# Mutating a minibinder against Adlercreutzia RecX

The surface this binder covers on the regulatory protein RecX from Adlercreutzia is formed mainly by two helices and the short loops that follow them. It has a nonpolar middle of phenylalanine, leucine, valine and alanine, with charged side chains around the rim. The binder, a helical protein of 72 residues, meets it with its first two helices and the loop between them.

Target sequence: MEVDIETLGATEQQDAAFAKVLRCASAAEQSSLKMRKKLSDAGFSSDAIEFALQKAQRVGAIDDVRYAECLVRSHALAGKGMEFAKREVAALGLDIDDLEAYQAYQDAGEHAHIEAAYDILSRHPIRARDARAAAFRKLLAKGYRGDIASKAVSLWMEQRDNGV

Starting binder: DEPLSDEQLERFAAHIRERIRIHSKKATPGEQEEIFQIMLGALPPSRRETFIRVFGEVMEELAAEAAASGEQ

Computed backbone of the complex, before any changes:
Amino acid sequence: MEVDIETLGATEQQDAAFAKVLRCASAAEQSSLKMRKKLSDAGFSSDAIEFALQKAQRVGAIDDVRYAECLVRSHALAGKGMEFAKREVAALGLDIDDLEAYQAYQDAGEHAHIEAAYDILSRHPIRARDARAAAFRKLLAKGYRGDIASKAVSLWMEQRDNGV
Amino acid sequence: DEPLSDEQLERFAAHIRERIRIHSKKATPGEQEEIFQIMLGALPPSRRETFIRVFGEVMEELAAEAAASGEQ
């Protein structure tokens, strides 16, 4: 069913590993951490994995800073908070405060973040008996920091009290 | 393999141009050929002709940039 990577010689594993990195990176940005796991799961030796990643990084196919910038921009465009992105960026050994996309996110200010969180609540009706708790949990699941989530929920609860 | 509209192909072309440039700018000529074959093989047939054209355009752009900069 599948090619047995272990039967390939060292040079063949290196070439196949690099081709797999290129195929994945052509479809979407990839981190070195994610690619290392994919190559390991596919059965490549540690030597082939490191060769492929070093080559991919040198040619520019893998760039953890570029990946992290893309991740932060994607979360912002999706109306998510940044708490999950912070963990992933840290796992890459990067400081999220150095990313241009995160600086832009922070420059938008607290009011913009509260408004984005409020928009999530407005689009997805909450029917739970304890609406405040359910709304808060929903925003935490979307990556919002607790203080932003709390402020957005309070604003949302005020609109419900004044609406039909 | 589904036929693509001219608009879909132009969106693909714009996207893939950025990817080709990122992956090829620091590659040697031999590595650029390797990258070309790998990326081409990963595409559905409907996108291959557009990919070949755009790849050639990017290679010309990179060669012109290298000549103008005196090659760092």
């Amino acid at each position: 069913m599948e090619v047995d990577i272990e039967t390939l010689g060292a040079t063949e594993q290196q070439d196949a590993a690099f081709a797999k990195v290129l195929r994945c990176a052509s479809a979407a940005e990839q981190s070195s951490l994610k690619m290392r796991k994919k190559l390991s799961d596919a059965g490549f030796s540690s030597d082939a994995i490191e060769f492929a990643l070093q080559k991919a990084q040198r040619v520019g196919a893998i760039d953890d800073v570029r990946y992290a910038e893309c991740l932060v921009r994607s979360h912002a465009l999706a109306g998510k908070g940044m708490e999950f992105a912070k963990r992933e960026v840290a796992a890459l050994g990067l400081d999220i405060d150095d990313l241009e996309a995160y600086q832009a996110y922070q420059d938008a200010g607290e009011h913009a973040h509260i408004e984005a969180a409020y928009d999530i609540l407005s689009r997805h009706p909450i029917r739970a008996r304890d609406a405040r708790a359910a709304a808060f949990r929903k925003l935490l699941a979307k990556g919002y920091r607790g203080d932003i989530a709390s402020k957005a929920v309070s604003l949302w609860m005020e609109q419900r009290d004044n609406g039909v | 393999d589904e036929p693509l509209s001219d608009e879909q192909l132009e969106r693909f072309a714009a996207h893939i141009r950025e990817r080709i440039r990122i992956h090829s700018k620091k590659a040697t000529p031999g590595e650029q050929e390797e990258i070309f074959q790998i990326m081409l093989g990963a595409l559905p047939p409907s996108r291959r002709e557009t990919f070949i054209r755009v790849f050639g355009e990017v290679m010309e752009e990179l060669a012109a940039e290298a000549a103008a900069s005196g090659e760092q």

The structures and the verdicts on binding all come from computation, with nothing measured. Each round mutates the template, meaning the best design so far, and is compared with it.

## Round 1: H23L+E34D+M39Y

Predicted binding drops after H23L+E34D+M39Y. In helix 1 of the binder, H23 lies against target L22, A25, S26 and A61, whereas leucine leaves that site for target V59. In helix 2, shortening E34 to aspartate loses a salt bridge to target K55 and contact with target F18.

Binder Y39 adds target L22 to the S26 contact that methionine makes, and binder I22 picks up target G60. These gains apparently fail to cover the losses, though no one mutation can be blamed. The starting design remains the template.

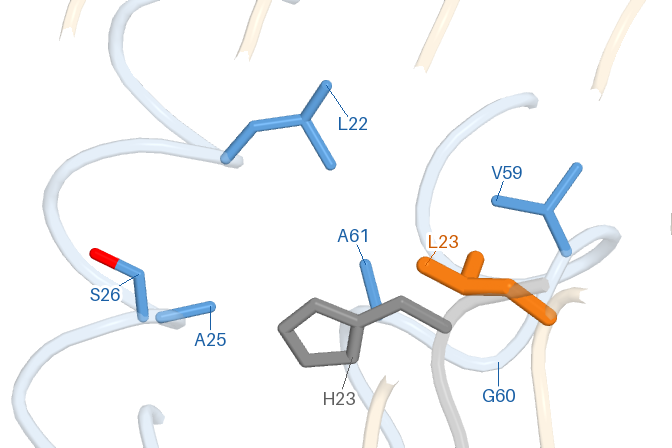
H23L, with the old side chain in gray, the new one in orange and target L22, A25, S26, V59, G60 and A61 in blue. Only one of the repeated predictions is pictured each time, with dashes for its possible hydrogen bonds; only those that persist from model to model count as bonds in the text.

## Round 2: H23F

Owing to H23F, the modelled complex strengthens. Phenylalanine keeps histidine's neighbors, target L22, A25, S26 and A61, and binder H15 gains a hydrogen bond to the backbone of target S26. The site is mostly nonpolar, so a slightly larger ring with no polar nitrogens to bury probably suits it better. H23F goes into the template.

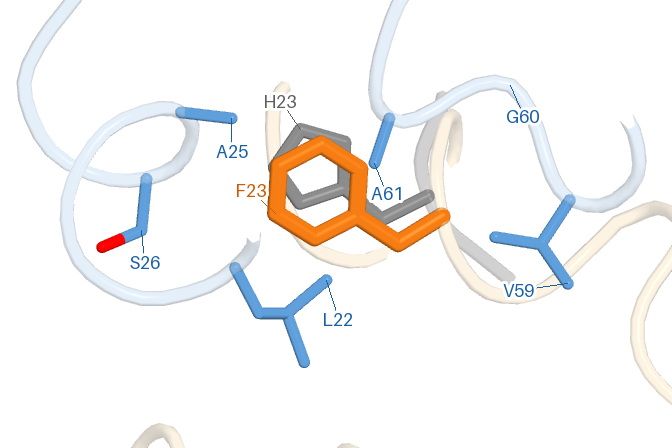
H23F beside target L22, A25, S26 and A61.

## Round 3: E10A

Given E10A, the variant is expected to bind about as well as the template. Neither glutamate nor alanine at this helix 1 position makes lasting contact with RecX, so removing the charge probably matters little to the interface. The template keeps E10.

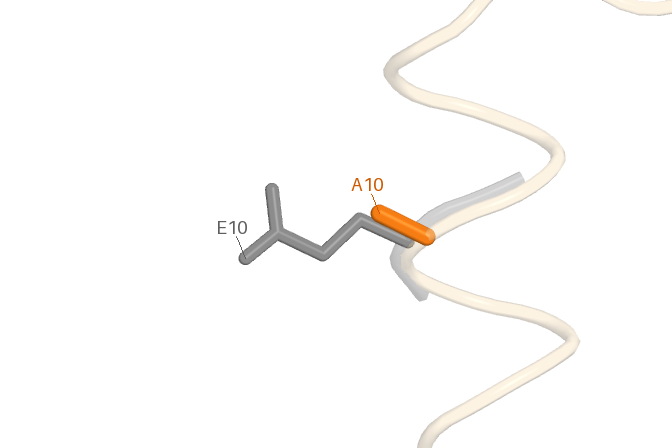
E10A, with no target residue near enough to be drawn.

## Round 4: I22L+Q32R+T50I

Carrying I22L+Q32R+T50I, the predicted complex appears more stable than the template's. Binder I22, in helix 1, touches target G60 and R66, and leucine retains only R66. Binder positions 32 in helix 2 and 50 in helix 3 make no consistent target contact before or after.

The contacts don't explain the gain. Leucine generally favors a helix more than isoleucine does, which might help, but the mutations aren't tested separately. All three join H23F in the template.

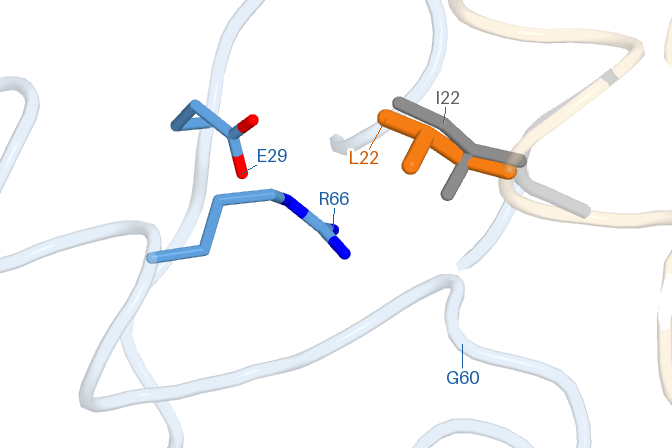
I22L near target E29, G60 and R66.

## Round 5: E31A

With E31A in place, predicted binding is weaker than the template's. Binder E31, in helix 2, forms a salt bridge with target R58. Alanine has neither the reach nor the charge for that and makes no lasting contact. Binder I35 picks up target V59, which seems too little compensation for the lost pair. E31 stays.

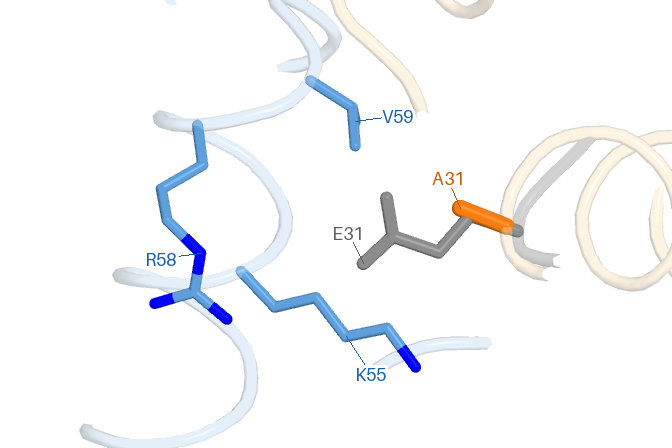
E31A alongside target K55, R58 and V59.

## Round 6: E31F

Predicted binding falls sharply after E31F. The ring does find neighbors in target F18, K55 and V59, but the salt bridge to target R58 is gone, and A27 in the binder's loop loses target V59. Nonpolar contact is apparently no substitute for the charge pair, and the extra bulk may crowd the loop. The template is unchanged.

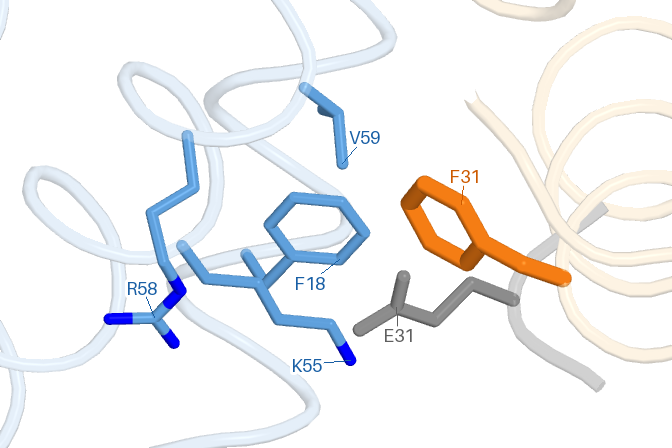
E31F among target F18, K55, R58 and V59.

## Round 7: E31K

Owing to E31K, the predicted complex weakens greatly. The variant can't be placed reliably on RecX, so there are no new contacts to read. Lysine replaces the partner of target R58 with a like charge, close to target K55 as well, making repulsion a reasonable inference. Glutamate is retained.

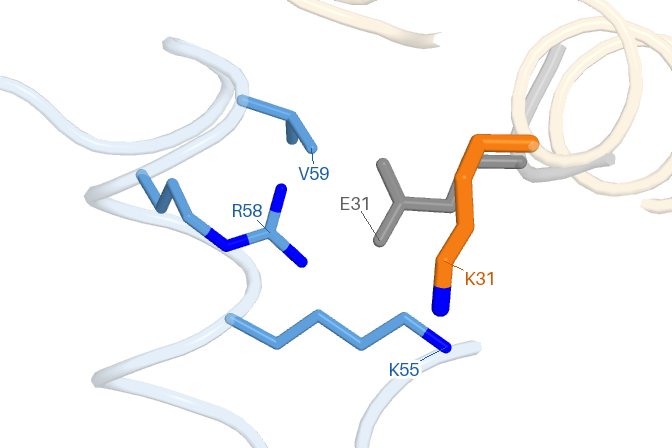
E31K, overlaid on the template's pose, with target K55, R58 and V59.

## Round 8: I38Q

Given I38Q, the variant is expected to fall far short of the template in binding. Binder I38 sits in helix 2 against target F18, A19 and L22. Glutamine still reaches target A19 and L22 but loses F18. This single mutation probably costs so much because it both gives up contact with the aromatic ring and puts a polar amide on a hydrophobic patch. I38 stays.

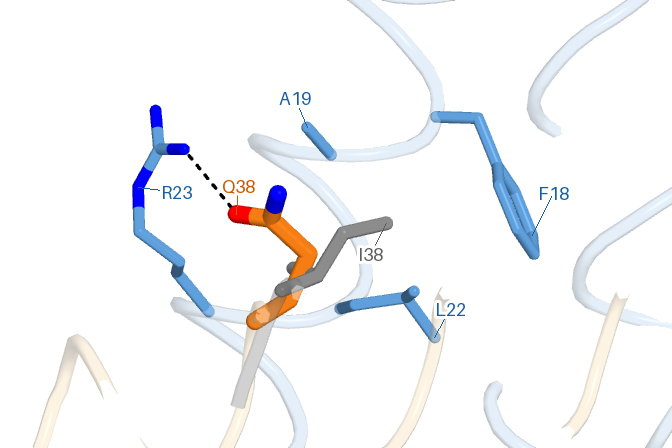
I38Q facing target F18, A19, L22 and R23.

## Round 9: E18S+F23I+E34D

Carrying E18S+F23I+E34D, the modelled complex appears much less stable than the template's. Serine at binder position 18, in helix 1, removes a negative charge near target E29, which in principle should help. However, isoleucine at binder position 23 keeps only target S26 and A61, losing L22 and A25, and binder D34 again lets go of target F18 and K55.

Binder I38 also loses target F18, while binder K26 and M39 gain target V59 and S26, respectively. Poorer coverage of the nonpolar middle may hide any benefit from E18S. None of the mutations is kept.

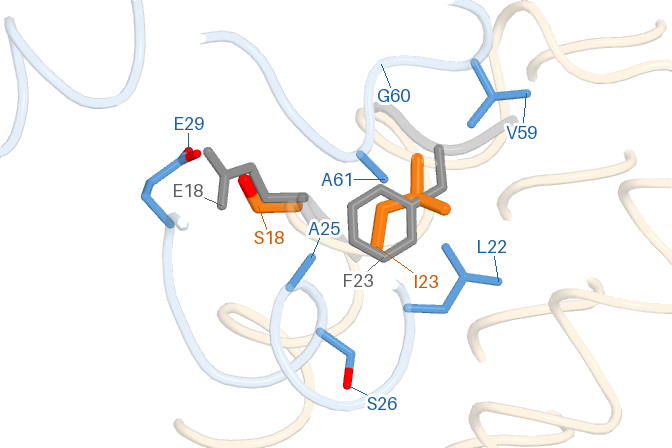
F23I and E18S with target L22, A25, S26, E29 and A61.

## Round 10: H15N+A27L+M39L

With H15N+A27L+M39L in place, binding is predicted to be weaker than the template's. Binder N15 only grazes target S26, without the backbone hydrogen bond that histidine makes. Binder L27 touches target V59 just as alanine does, and M39L trades a marginal contact with target S26 for one with target L22.

Elsewhere, binder R19 gains target A28, and binder S24 meets target V59, forming a hydrogen bond between the backbones. Binder F23, though, loses target A25 and S26. A looser hold around target S26 may outweigh the additions, and the template stands.

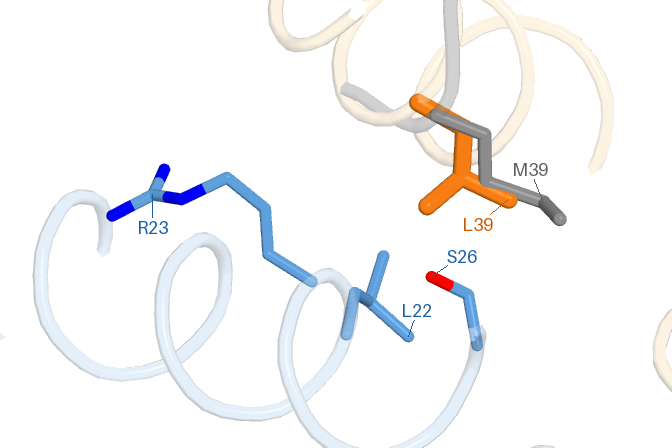
M39L next to target L22, R23 and S26.

## Round 11: R19E

Predicted binding is greatly reduced after R19E. Binder R19, in helix 1, hydrogen-bonds to the backbone of target A25, rests against S26 and forms a salt bridge with E29, despite lying near the positive target R66.

Glutamate keeps only the S26 contact, the binder shifts on the target, and binder H15 loses its hydrogen bond. A carboxylate can't donate a hydrogen bond to a backbone carbonyl or pair with target E29, which likely explains the damage. R19 stays.

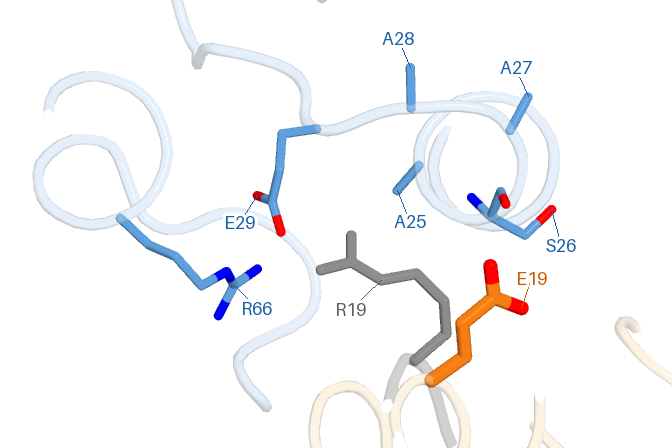
R19E near target A25, S26, E29 and R66.

## Round 12: L22I+F23I+E31Q

Owing to L22I+F23I+E31Q, the computed complex weakens. Binder position 22 still touches target R66 on returning to isoleucine. Binder I23 holds target A25, S26 and A61 but misses target L22. Binder Q31, similar to glutamate in size but neutral, touches target V59 and forms no salt bridge with R58.

Binder K26 and M39 gain target V59 and S26, respectively, while binder H15 loses its hydrogen bond. The result fits a need for the ring at 23 and the charge at 31, without separating them. The template is unchanged.

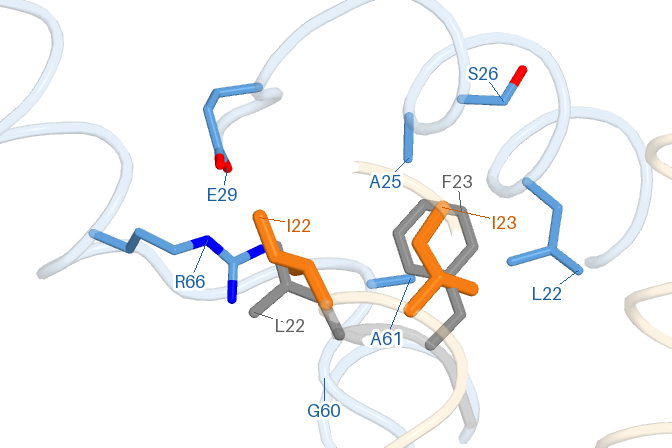
F23I and L22I with target L22, A25, S26, A61 and R66.

## Round 13: I16V+F23Q+E34Y

Given I16V+F23Q+E34Y, the variant is expected to bind far more weakly than the template. Binder V16 loses isoleucine's faint contact with target S26. Binder Q23 touches target A25 and A61 and hydrogen-bonds to the S26 backbone, but leaves target L22. Binder Y34 hydrogen-bonds to the backbone of target D15 and meets target F18 and L22, giving up the K55 salt bridge.

As in round 9, binder I38 loses target F18 while binder K26 and M39 gain target V59 and S26. The new hydrogen bonds apparently can't repay the lost nonpolar contact and charge pairing, and nothing is carried forward.

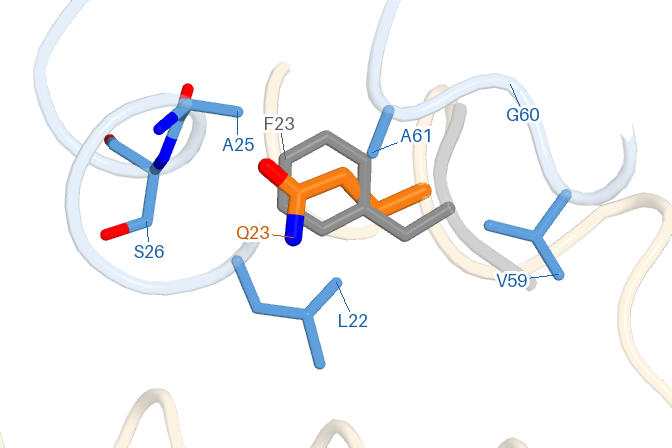
F23Q beside target L22, A25, S26 and A61.

## Round 14: A42D

Carrying A42D, the predicted complex appears about as stable as the template's. Binder A42, in helix 2, touches target R23, and so does aspartate. An acid beside an arginine might be expected to form a salt bridge, but none shows up, which may be why little changes. The template keeps alanine.

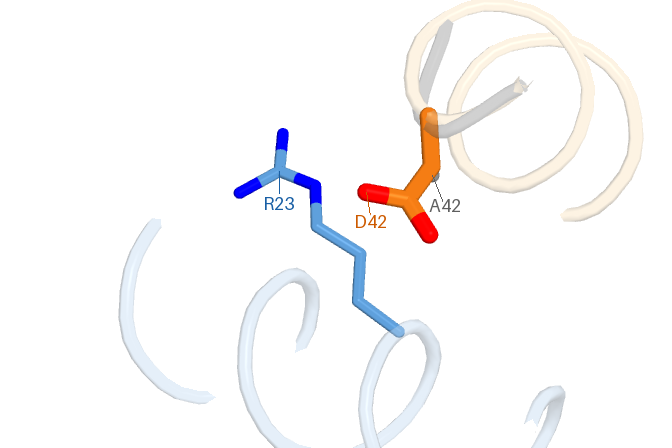
A42D next to target R23.

## Round 15: R19Q+L22Q+F23L

With R19Q+L22Q+F23L in place, modelled binding is weaker than the template's. Binder Q19 hydrogen-bonds to the backbone of target S26, but arginine's links to target A25 and E29 disappear. Binder Q22 replaces a nonpolar contact with target R66 with a hydrogen bond to it.

Binder L23 keeps target L22 and A61 while losing A25 and S26, and binder H15 loses its hydrogen bond. The missing salt bridge and ring are both plausible causes. The template stands.

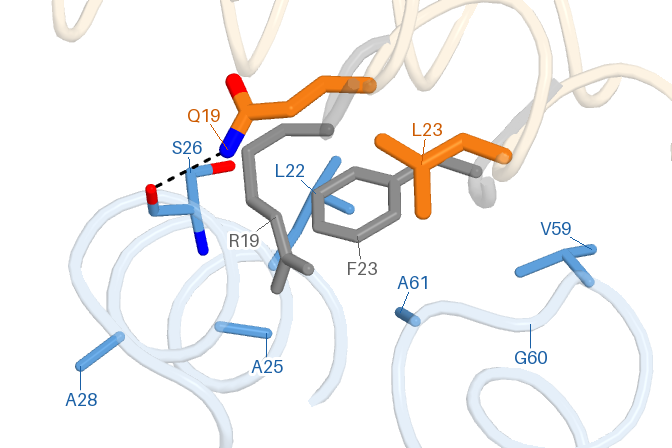
F23L and R19Q with target L22, A25, S26, A28 and A61.

## Round 16: F23M+E31F+I38Y

Predicted binding drops steeply after F23M+E31F+I38Y. No dependable bound arrangement emerges, so the new contacts are unknown. The mutations remove the ring at binder position 23, take away the partner of target R58 and put a bigger, more polar side chain where binder I38 meets target F18, A19 and L22. E31F already causes a large predicted loss alone, so this says little about the other two. None is kept.

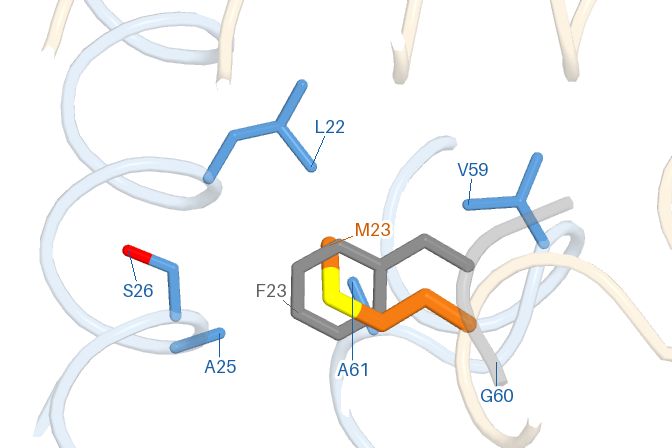
F23M with target L22, A25, S26 and A61.

## What this RecX surface wants

The best design is the round 4 template, carrying I22L+H23F+Q32R+T50I. It is predicted to bind far better than the starting design, and its interface is modelled with confidence.

Final binder: DEPLSDEQLERFAAHIRERIRLFSKKATPGEREEIFQIMLGALPPSRREIFIRVFGEVMEELAAEAAASGEQ

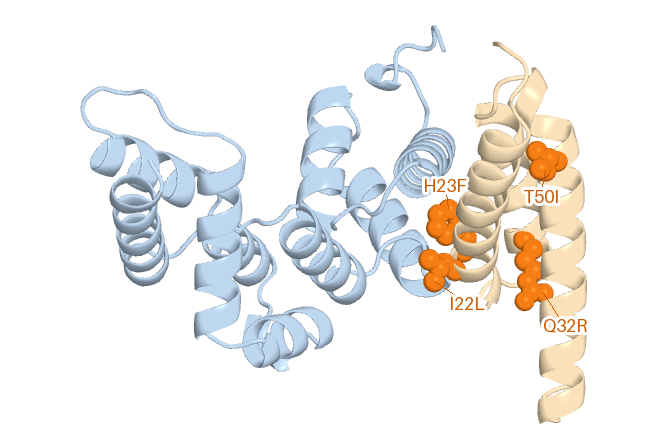
The whole final complex, with RecX in pale blue, the binder in pale orange and the side chains that differ from the start as orange spheres.

In the middle, the predictions favor nonpolar side chains: phenylalanine at binder position 23 against target L22, A25, S26 and A61, and isoleucine at 38 against target F18, A19 and L22. Binder I35, never mutated, helps cover the same patch. Every variant that gives up F23 fares worse, although each carries other mutations too.

At the rim, they favor matched charges, with binder R19 for target E29 and the A25 backbone, and binder E31 for target R58. Binder E34, which pairs with target K55, and binder H15, which bonds to the S26 backbone, also look worth keeping, but are only tested in combinations. The same caution applies to binder L22, R32 and I50, which help as a set. Binder positions 10 and 42 tolerate the substitutions tried.

The predictions argue against reversing the charge at binder position 19 or 31, replacing the acid at 31 with a nonpolar residue, or putting a polar amide at 38. New contacts elsewhere repeatedly fail to make up for losing the salt bridges or the fit over the nonpolar middle.